# Nanobody variants against bacterial pseudaminic acid cytidylyltransferase

Target, pseudaminic acid cytidylyltransferase: MSCACLIPARGGSKRLPRKNVADFLGRPIIAYTIDAARASGLFSRIAVSTEDHEIARIARDFKAEWHERPAALAADNARLIDVCLGFLDDEERAGRRYDTLGCLLPTAPMRGADDVRAVHDLLESGACEFAMAVTTYDLPPLQALRRIPDGCLEPMWPELANLRSQDAPALYVDNGSTYFAATDALRRQQTFYGPRLRGHLMPRSRSVDIDEPFDLELARALAQRARS

Starting nanobody binder, numbered sequentially along its chain: QVQLVESGGGLVQAGGSLRLSCAASGSTYNIPTMGWYRQAPGKQRELVAAIMGRTTAGYGDFVKGRFTISRGNAKNTVYLQMNSLSVEDTAVYYCAAPQPIKGRSKRTYWGQGTQVTVSS

The predicted pose of the binder on its target:
Amino acid sequence: MSCACLIPARGGSKRLPRKNVADFLGRPIIAYTIDAARASGLFSRIAVSTEDHEIARIARDFKAEWHERPAALAADNARLIDVCLGFLDDEERAGRRYDTLGCLLPTAPMRGADDVRAVHDLLESGACEFAMAVTTYDLPPLQALRRIPDGCLEPMWPELANLRSQDAPALYVDNGSTYFAATDALRRQQTFYGPRLRGHLMPRSRSVDIDEPFDLELARALAQRARS
Amino acid sequence: QVQLVESGGGLVQAGGSLRLSCAASGSTYNIPTMGWYRQAPGKQRELVAAIMGRTTAGYGDFVKGRFTISRGNAKNTVYLQMNSLSVEDTAVYYCAAPQPIKGRSKRTYWGQGTQVTVSS
């Protein structure tokens, strides 16, 4: 019934400095995720989890709340799931409980409100407690080769080396934008990759997950083409 | 290590056309995203075009419909068809491809560049 949104946005990033607040088409990139969350109409609370005071100020400017992230959970090795569970614990200490948690990453500006609703609507009590946004592979890796120590190649999965394309399973990949789980299931499984996981398929053109400058420029170019 | 080799640059009169090619080697898989950047003297390197998969393309604002990025039939090959060229298009054009390194991290590999010179 009740749903909270968490947007994890630590201040540090090595490959793209300040990536969570980098300019994207005239606005800080996190604003697109906050707007998608607000426009979805799903959440009784939208919080940006950060240790960085500038990010917290930007979050408030775009009408999201601040979850003050403990320093231990702001380190490079902090797991996303620990940030999410810590947020839920803090909310319970403040007297707030939620049936579901939506985790929306700020570096996926092309995931919109309709996508957020579509992922949420995949949850079904008694059948599906985990859902995420996914996209397809252009070139599936089923016949991947790995490099072994002598410099030669060998199949990563020898049993798939001769698989014909018509016999290949459909493959999907987490597009890095949008995760939903029942809160009790998330605590039990300690992952968004839980059993009976369902996926909302997004086009690859709206599935750019921004980690480095190339990703940001690609996302800008794709977004500008869609606007013209 | 992935190596990117550009070709097709040269001298062309304003209003003319040129087709750049880039081939990647050293990858054990198909590269899902490839692109073109350019750099004029004294200017910052800027995105010209990128293609994700076979058909999903984005372009820099200055392109204004004049250029088209496409995939070739050969694996890890991209083209840049450049039409209606002007002197402002004079630059070194670089092929670029992000490659995974560990986990979800990527590293962008760059070609040596190919010179395009547009004369009036």

All structures and binding changes described here are computational predictions, not experimental observations.

## Gly35 to Met

The starting design is the first reference. Its Gly35, in CDR1, only grazes target Phe214. What happens when methionine replaces it?

Result: The predicted effect is strongly negative, and no reliable binding arrangement emerges. The space left by glycine may be needed for the target's aromatic ring.

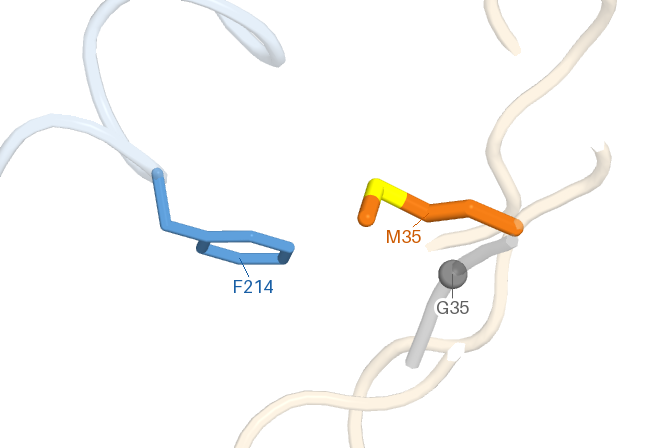
Gly35 to Met near target Phe214, with the old residue gray, the new one orange and target residues blue. Each close-up shows one of several predicted models, with close polar atoms joined by dashes; the text counts only contacts that most of the models share.

## Arg104 to Phe

Binder Arg104, in CDR3, makes slight contact with target Gly176 and Asp211. How does phenylalanine compare?

Result: This variant is expected to be a weaker binder, and its placement is uncertain. The change removes a positive charge beside an acidic target loop, which probably costs electrostatic attraction even where direct contact is small.

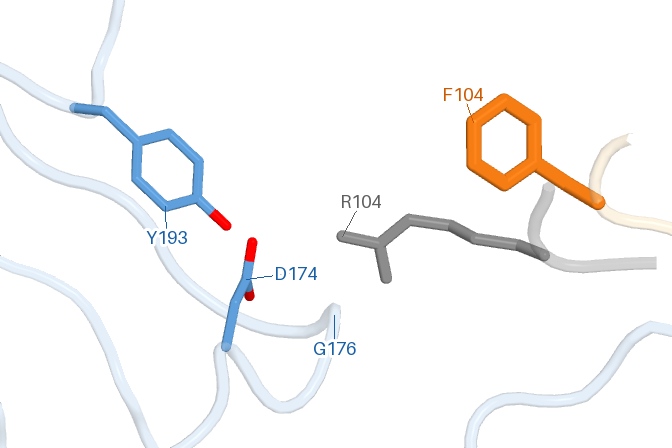
Arg104 to Phe, with target Asp174, Gly176 and Tyr193.

## Met52 to Gln

In CDR2, binder Met52 rests against target Arg204, Val208 and Leu218. What does glutamine do here?

Result: The change is predicted to be highly deleterious, leaving no well-defined complex. Glutamine is about as long as methionine, but its polar amide is probably a poor partner for valine and leucine.

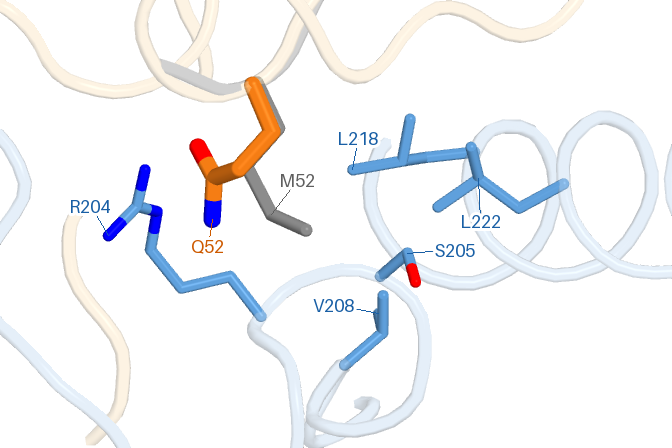
Met52 to Gln, overlaid on the reference pose, with target Arg204, Ser205, Val208, Leu218 and Leu222.

## Gly35 to Ile

The reference still has Gly35, in faint contact with target Phe214. What is the effect of a branched isoleucine?

Result: A much weaker binder is expected, with no dependable fit to the target. Both hydrophobic replacements fare badly, which suggests that this position lacks room for a large side chain.

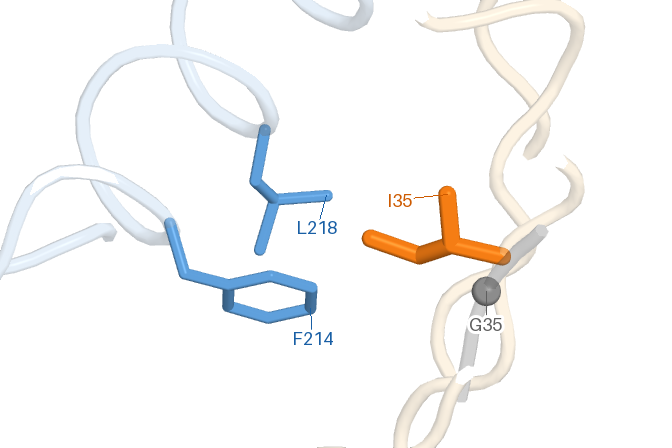
Gly35 to Ile, with target Phe214 and Leu218.

## Ser105 to Tyr

Binder Ser105, in CDR3, lies against Arg15 in a target loop. How does tyrosine fare in its place?

Result: The predicted effect is negative, and the complex cannot be modelled reliably. Aromatic rings can stack on arginine, but this one may be too bulky and rigid for the site.

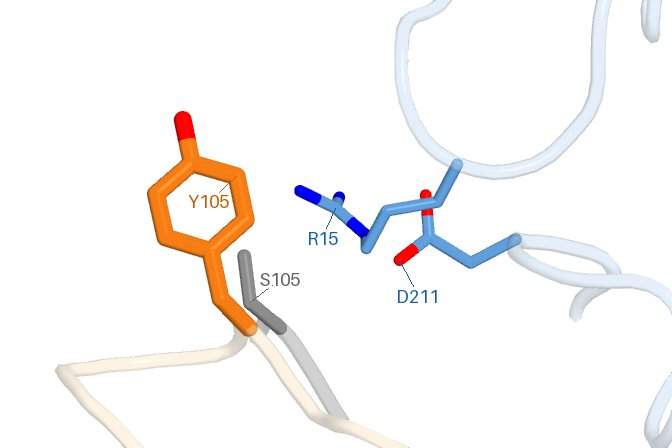
Ser105 to Tyr, with target Arg15 and Asp211.

## Asn30 to Gly

Asn30, in the binder's CDR1, leans on target Leu139. What follows when a change to glycine removes its side chain?

Result: The change is predicted to be beneficial, and this variant becomes the reference. Gly30 only brushes Leu139, so the contacts do not explain the gain. Glycine may let the loop adopt a more comfortable backbone shape.

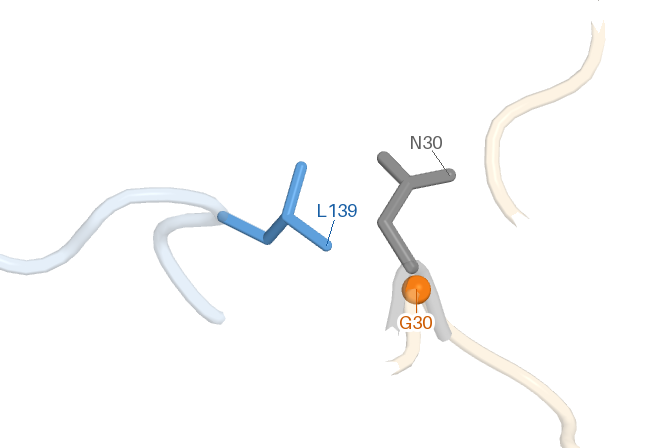
Asn30 to Gly, with target Leu139.

## Pro32 to Trp

Binder Pro32, also in CDR1, just reaches target Leu139. What does the much larger tryptophan do?

Result: It is predicted to be very harmful, and the binder finds no clear position. The indole ring may crowd the target loop, or CDR1 may depend on proline's backbone restraint.

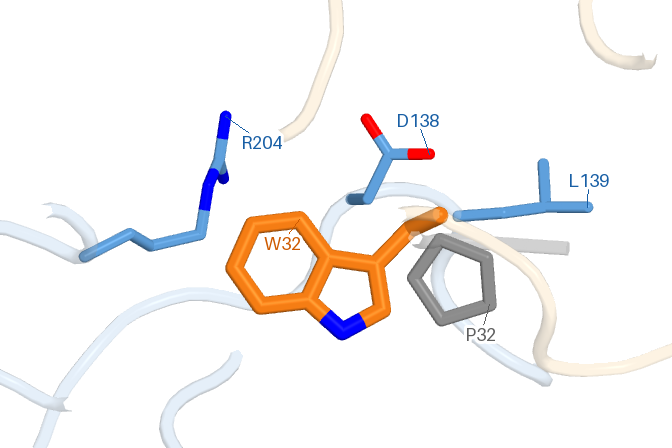
Pro32 to Trp, with target Asp138, Leu139 and Arg204.

## Thr108 to Ala

In CDR3, binder Thr108 forms a hydrogen bond with target Glu212. How does alanine compare?

Result: The variant is expected to be a far weaker binder, with no trustworthy model of the complex. Alanine has no hydroxyl to offer the carboxylate, so the missing hydrogen bond is a likely cause.

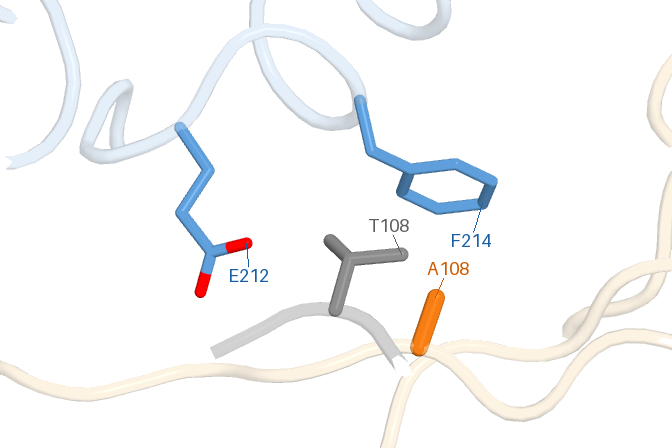
Thr108 to Ala, with target Glu212 and Phe214.

## Gly53 to Asn

Binder Gly53, in CDR2, has marginal contact with target Asp138. What happens with asparagine there?

Result: The predicted effect is negative. Asn53 meets target Asp138 and Arg204, while binder Met52 gains contact with target Leu218 and binder Thr108 with target Phe214. These added contacts do not account for the loss, which may instead reflect loop strain or the cost of burying an amide.

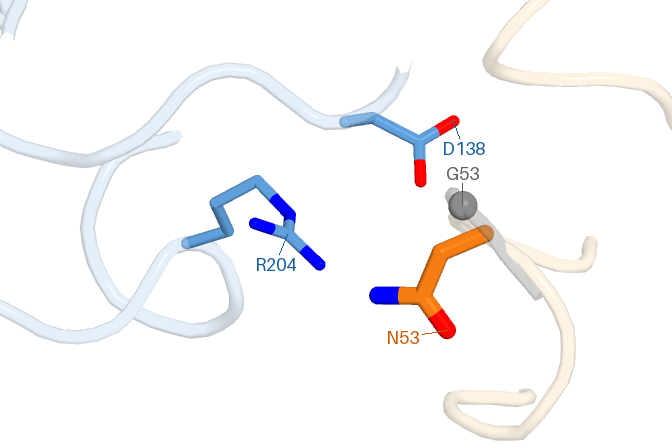
Gly53 to Asn, with target Asp138 and Arg204.

## Ser105 to Lys

In the current reference, binder Ser105 both touches target Arg15 and hydrogen bonds to it. What is the effect of lysine?

Result: This variant is expected to be a stronger binder and becomes the reference, retaining Gly30. Lys105 still lies against Arg15, although it loses the hydrogen bond and brings two positive charges close together. Elsewhere, binder Met52 gains contact with target Leu218, and binder Lys106 with target Asp215. A flexible lysine may fit where tyrosine does not, and attraction to nearby acidic target residues may outweigh the repulsion.

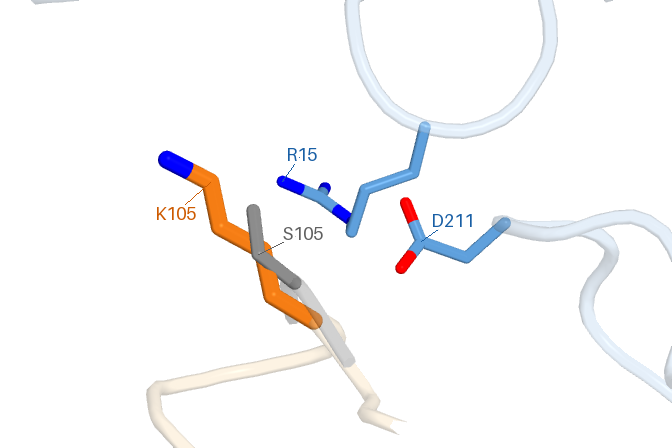
Ser105 to Lys, with target Arg15 and Asp211.

## Pro32 to His

Binder Pro32 now sits against target Leu139. How does histidine fare at this CDR1 position?

Result: The change is predicted to be strongly deleterious. His32 contacts target Asp138 and Arg204 and hydrogen bonds to the latter, while binder Thr108 gains contact with target Phe214. Together with the tryptophan variant, this suggests that proline's compact shape or backbone restraint matters more than extra contacts.

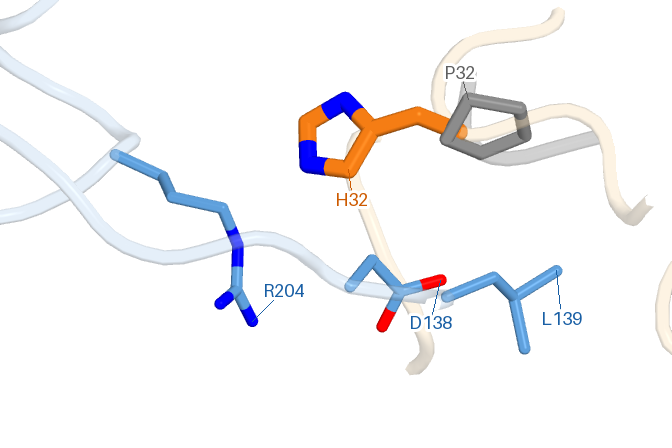
Pro32 to His, with target Asp138, Leu139 and Arg204.

## Tyr59 to Thr

Binder Tyr59, in CDR2, skims Ala221 and Gln224 on a target helix. What does the smaller threonine do?

Result: The predicted effect is large and negative, and the binding arrangement becomes uncertain. Such light contacts hardly explain it. The ring may support the nanobody's own structure next to the interface.

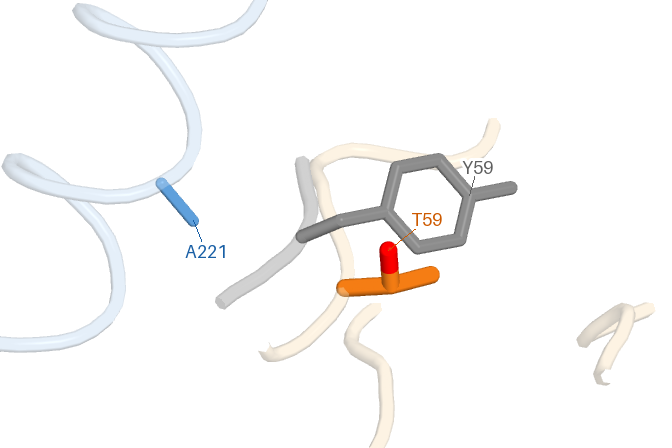
Tyr59 to Thr, with target Ala221.

## Thr108 to Asn

Binder Thr108 still hydrogen bonds to target Glu212. What happens with asparagine, another polar residue?

Result: This is predicted to be very harmful, and no convincing complex forms in the model. Asparagine can donate hydrogen bonds, yet it fares badly, as alanine does. The site probably needs threonine's precisely placed hydroxyl or its branched shape.

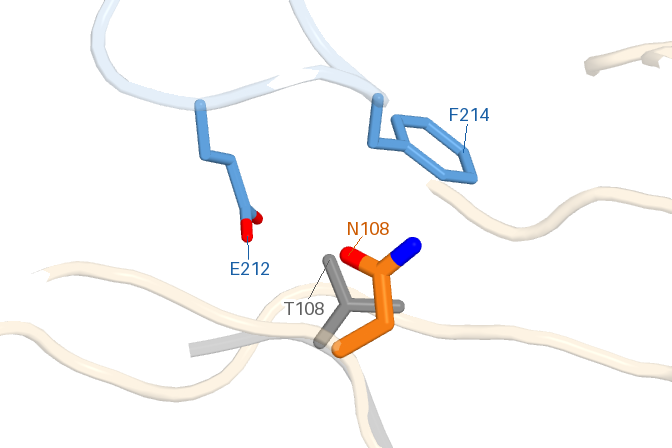
Thr108 to Asn, overlaid on the reference pose, with target Glu212 and Phe214.

## Pro98 to Leu

In CDR3, binder Pro98 rests on target Phe214. How does leucine compare?

Result: The change is predicted to be helpful, and it joins Gly30 and Lys105 in the reference. Leu98 keeps the contact with Phe214 and also reaches target Glu212 and Asp215. Fuller coverage around the aromatic ring probably outweighs the loss of a hydrogen bond between binder Asp61 and target Gln224.

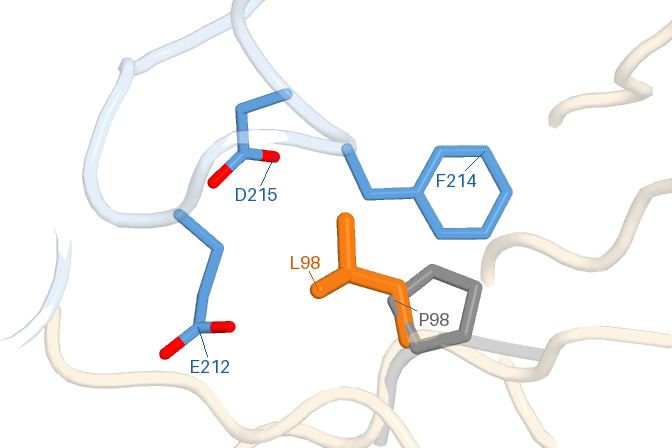
Pro98 to Leu, with target Glu212, Phe214 and Asp215.

## Lys106 to Ala

Binder Lys106, in CDR3, lies against target Asp215 and forms a salt bridge with it. It also hydrogen bonds to the backbone of target Asp209, while its own backbone bonds to target Arg15 and Asp211. What follows a change to alanine?

Result: A much weaker binder is expected, and its position is unresolved. Alanine could in principle keep the bonds made by its own backbone, so the loss likely comes from removing the long, charged side chain.

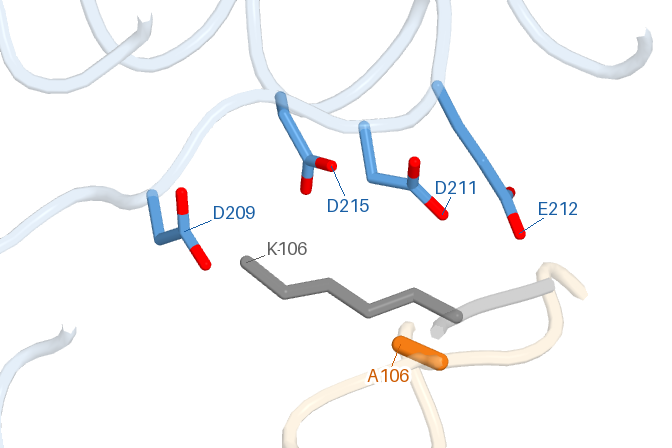
Lys106 to Ala, with target Asp209, Asp211, Glu212 and Asp215.

## Asn30 to Gly, Ser105 to Lys and Pro98 to Leu together

The best design of the series carries these three changes and is expected to be a much stronger binder than the starting nanobody, with a confidently modelled interface.

Its sequence: QVQLVESGGGLVQAGGSLRLSCAASGSTYGIPTMGWYRQAPGKQRELVAAIMGRTTAGYGDFVKGRFTISRGNAKNTVYLQMNSLSVEDTAVYYCAALQPIKGRKKRTYWGQGTQVTVSS

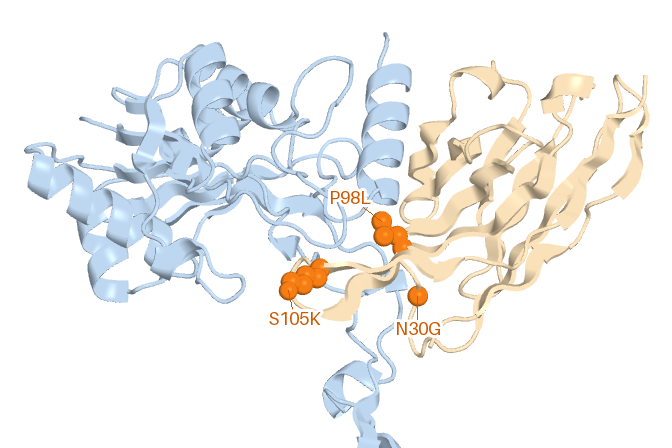
The whole final complex, with the target pale blue, the binder pale orange and side chains that differ from the start as orange spheres.

## What this target wants from a binder

The predictions favor a close, largely hydrophobic fit around target Phe214, supplied by binder Thr33, Tyr37, Ala50, Ala96 and Leu98, with Gly35 apparently leaving room. Binder Met52 adds a nonpolar side chain against target Val208 and Leu218. Along the target helix, Glu217 hydrogen bonds to binder Tyr37, and Arg225 to the backbone of binder Ala57.

They also favor positive charge in CDR3, facing the target's acidic stretch. Binder Arg104 pairs with target Asp209 and binder Lys106 with target Asp215, and lysine is preferred at binder position 105 despite the neighboring target Arg15. Binder Thr108 supplies a hydrogen bond to target Glu212.

In the binder, the predictions argue against bulk at position 35, aromatic rings at 32, 104 and 105, amides at 52 and 53, and the tested replacements of Tyr59, Lys106 and Thr108. Extra contact alone is a poor guide, since at both positions 30 and 53 they favor glycine over an asparagine that touches more of the target.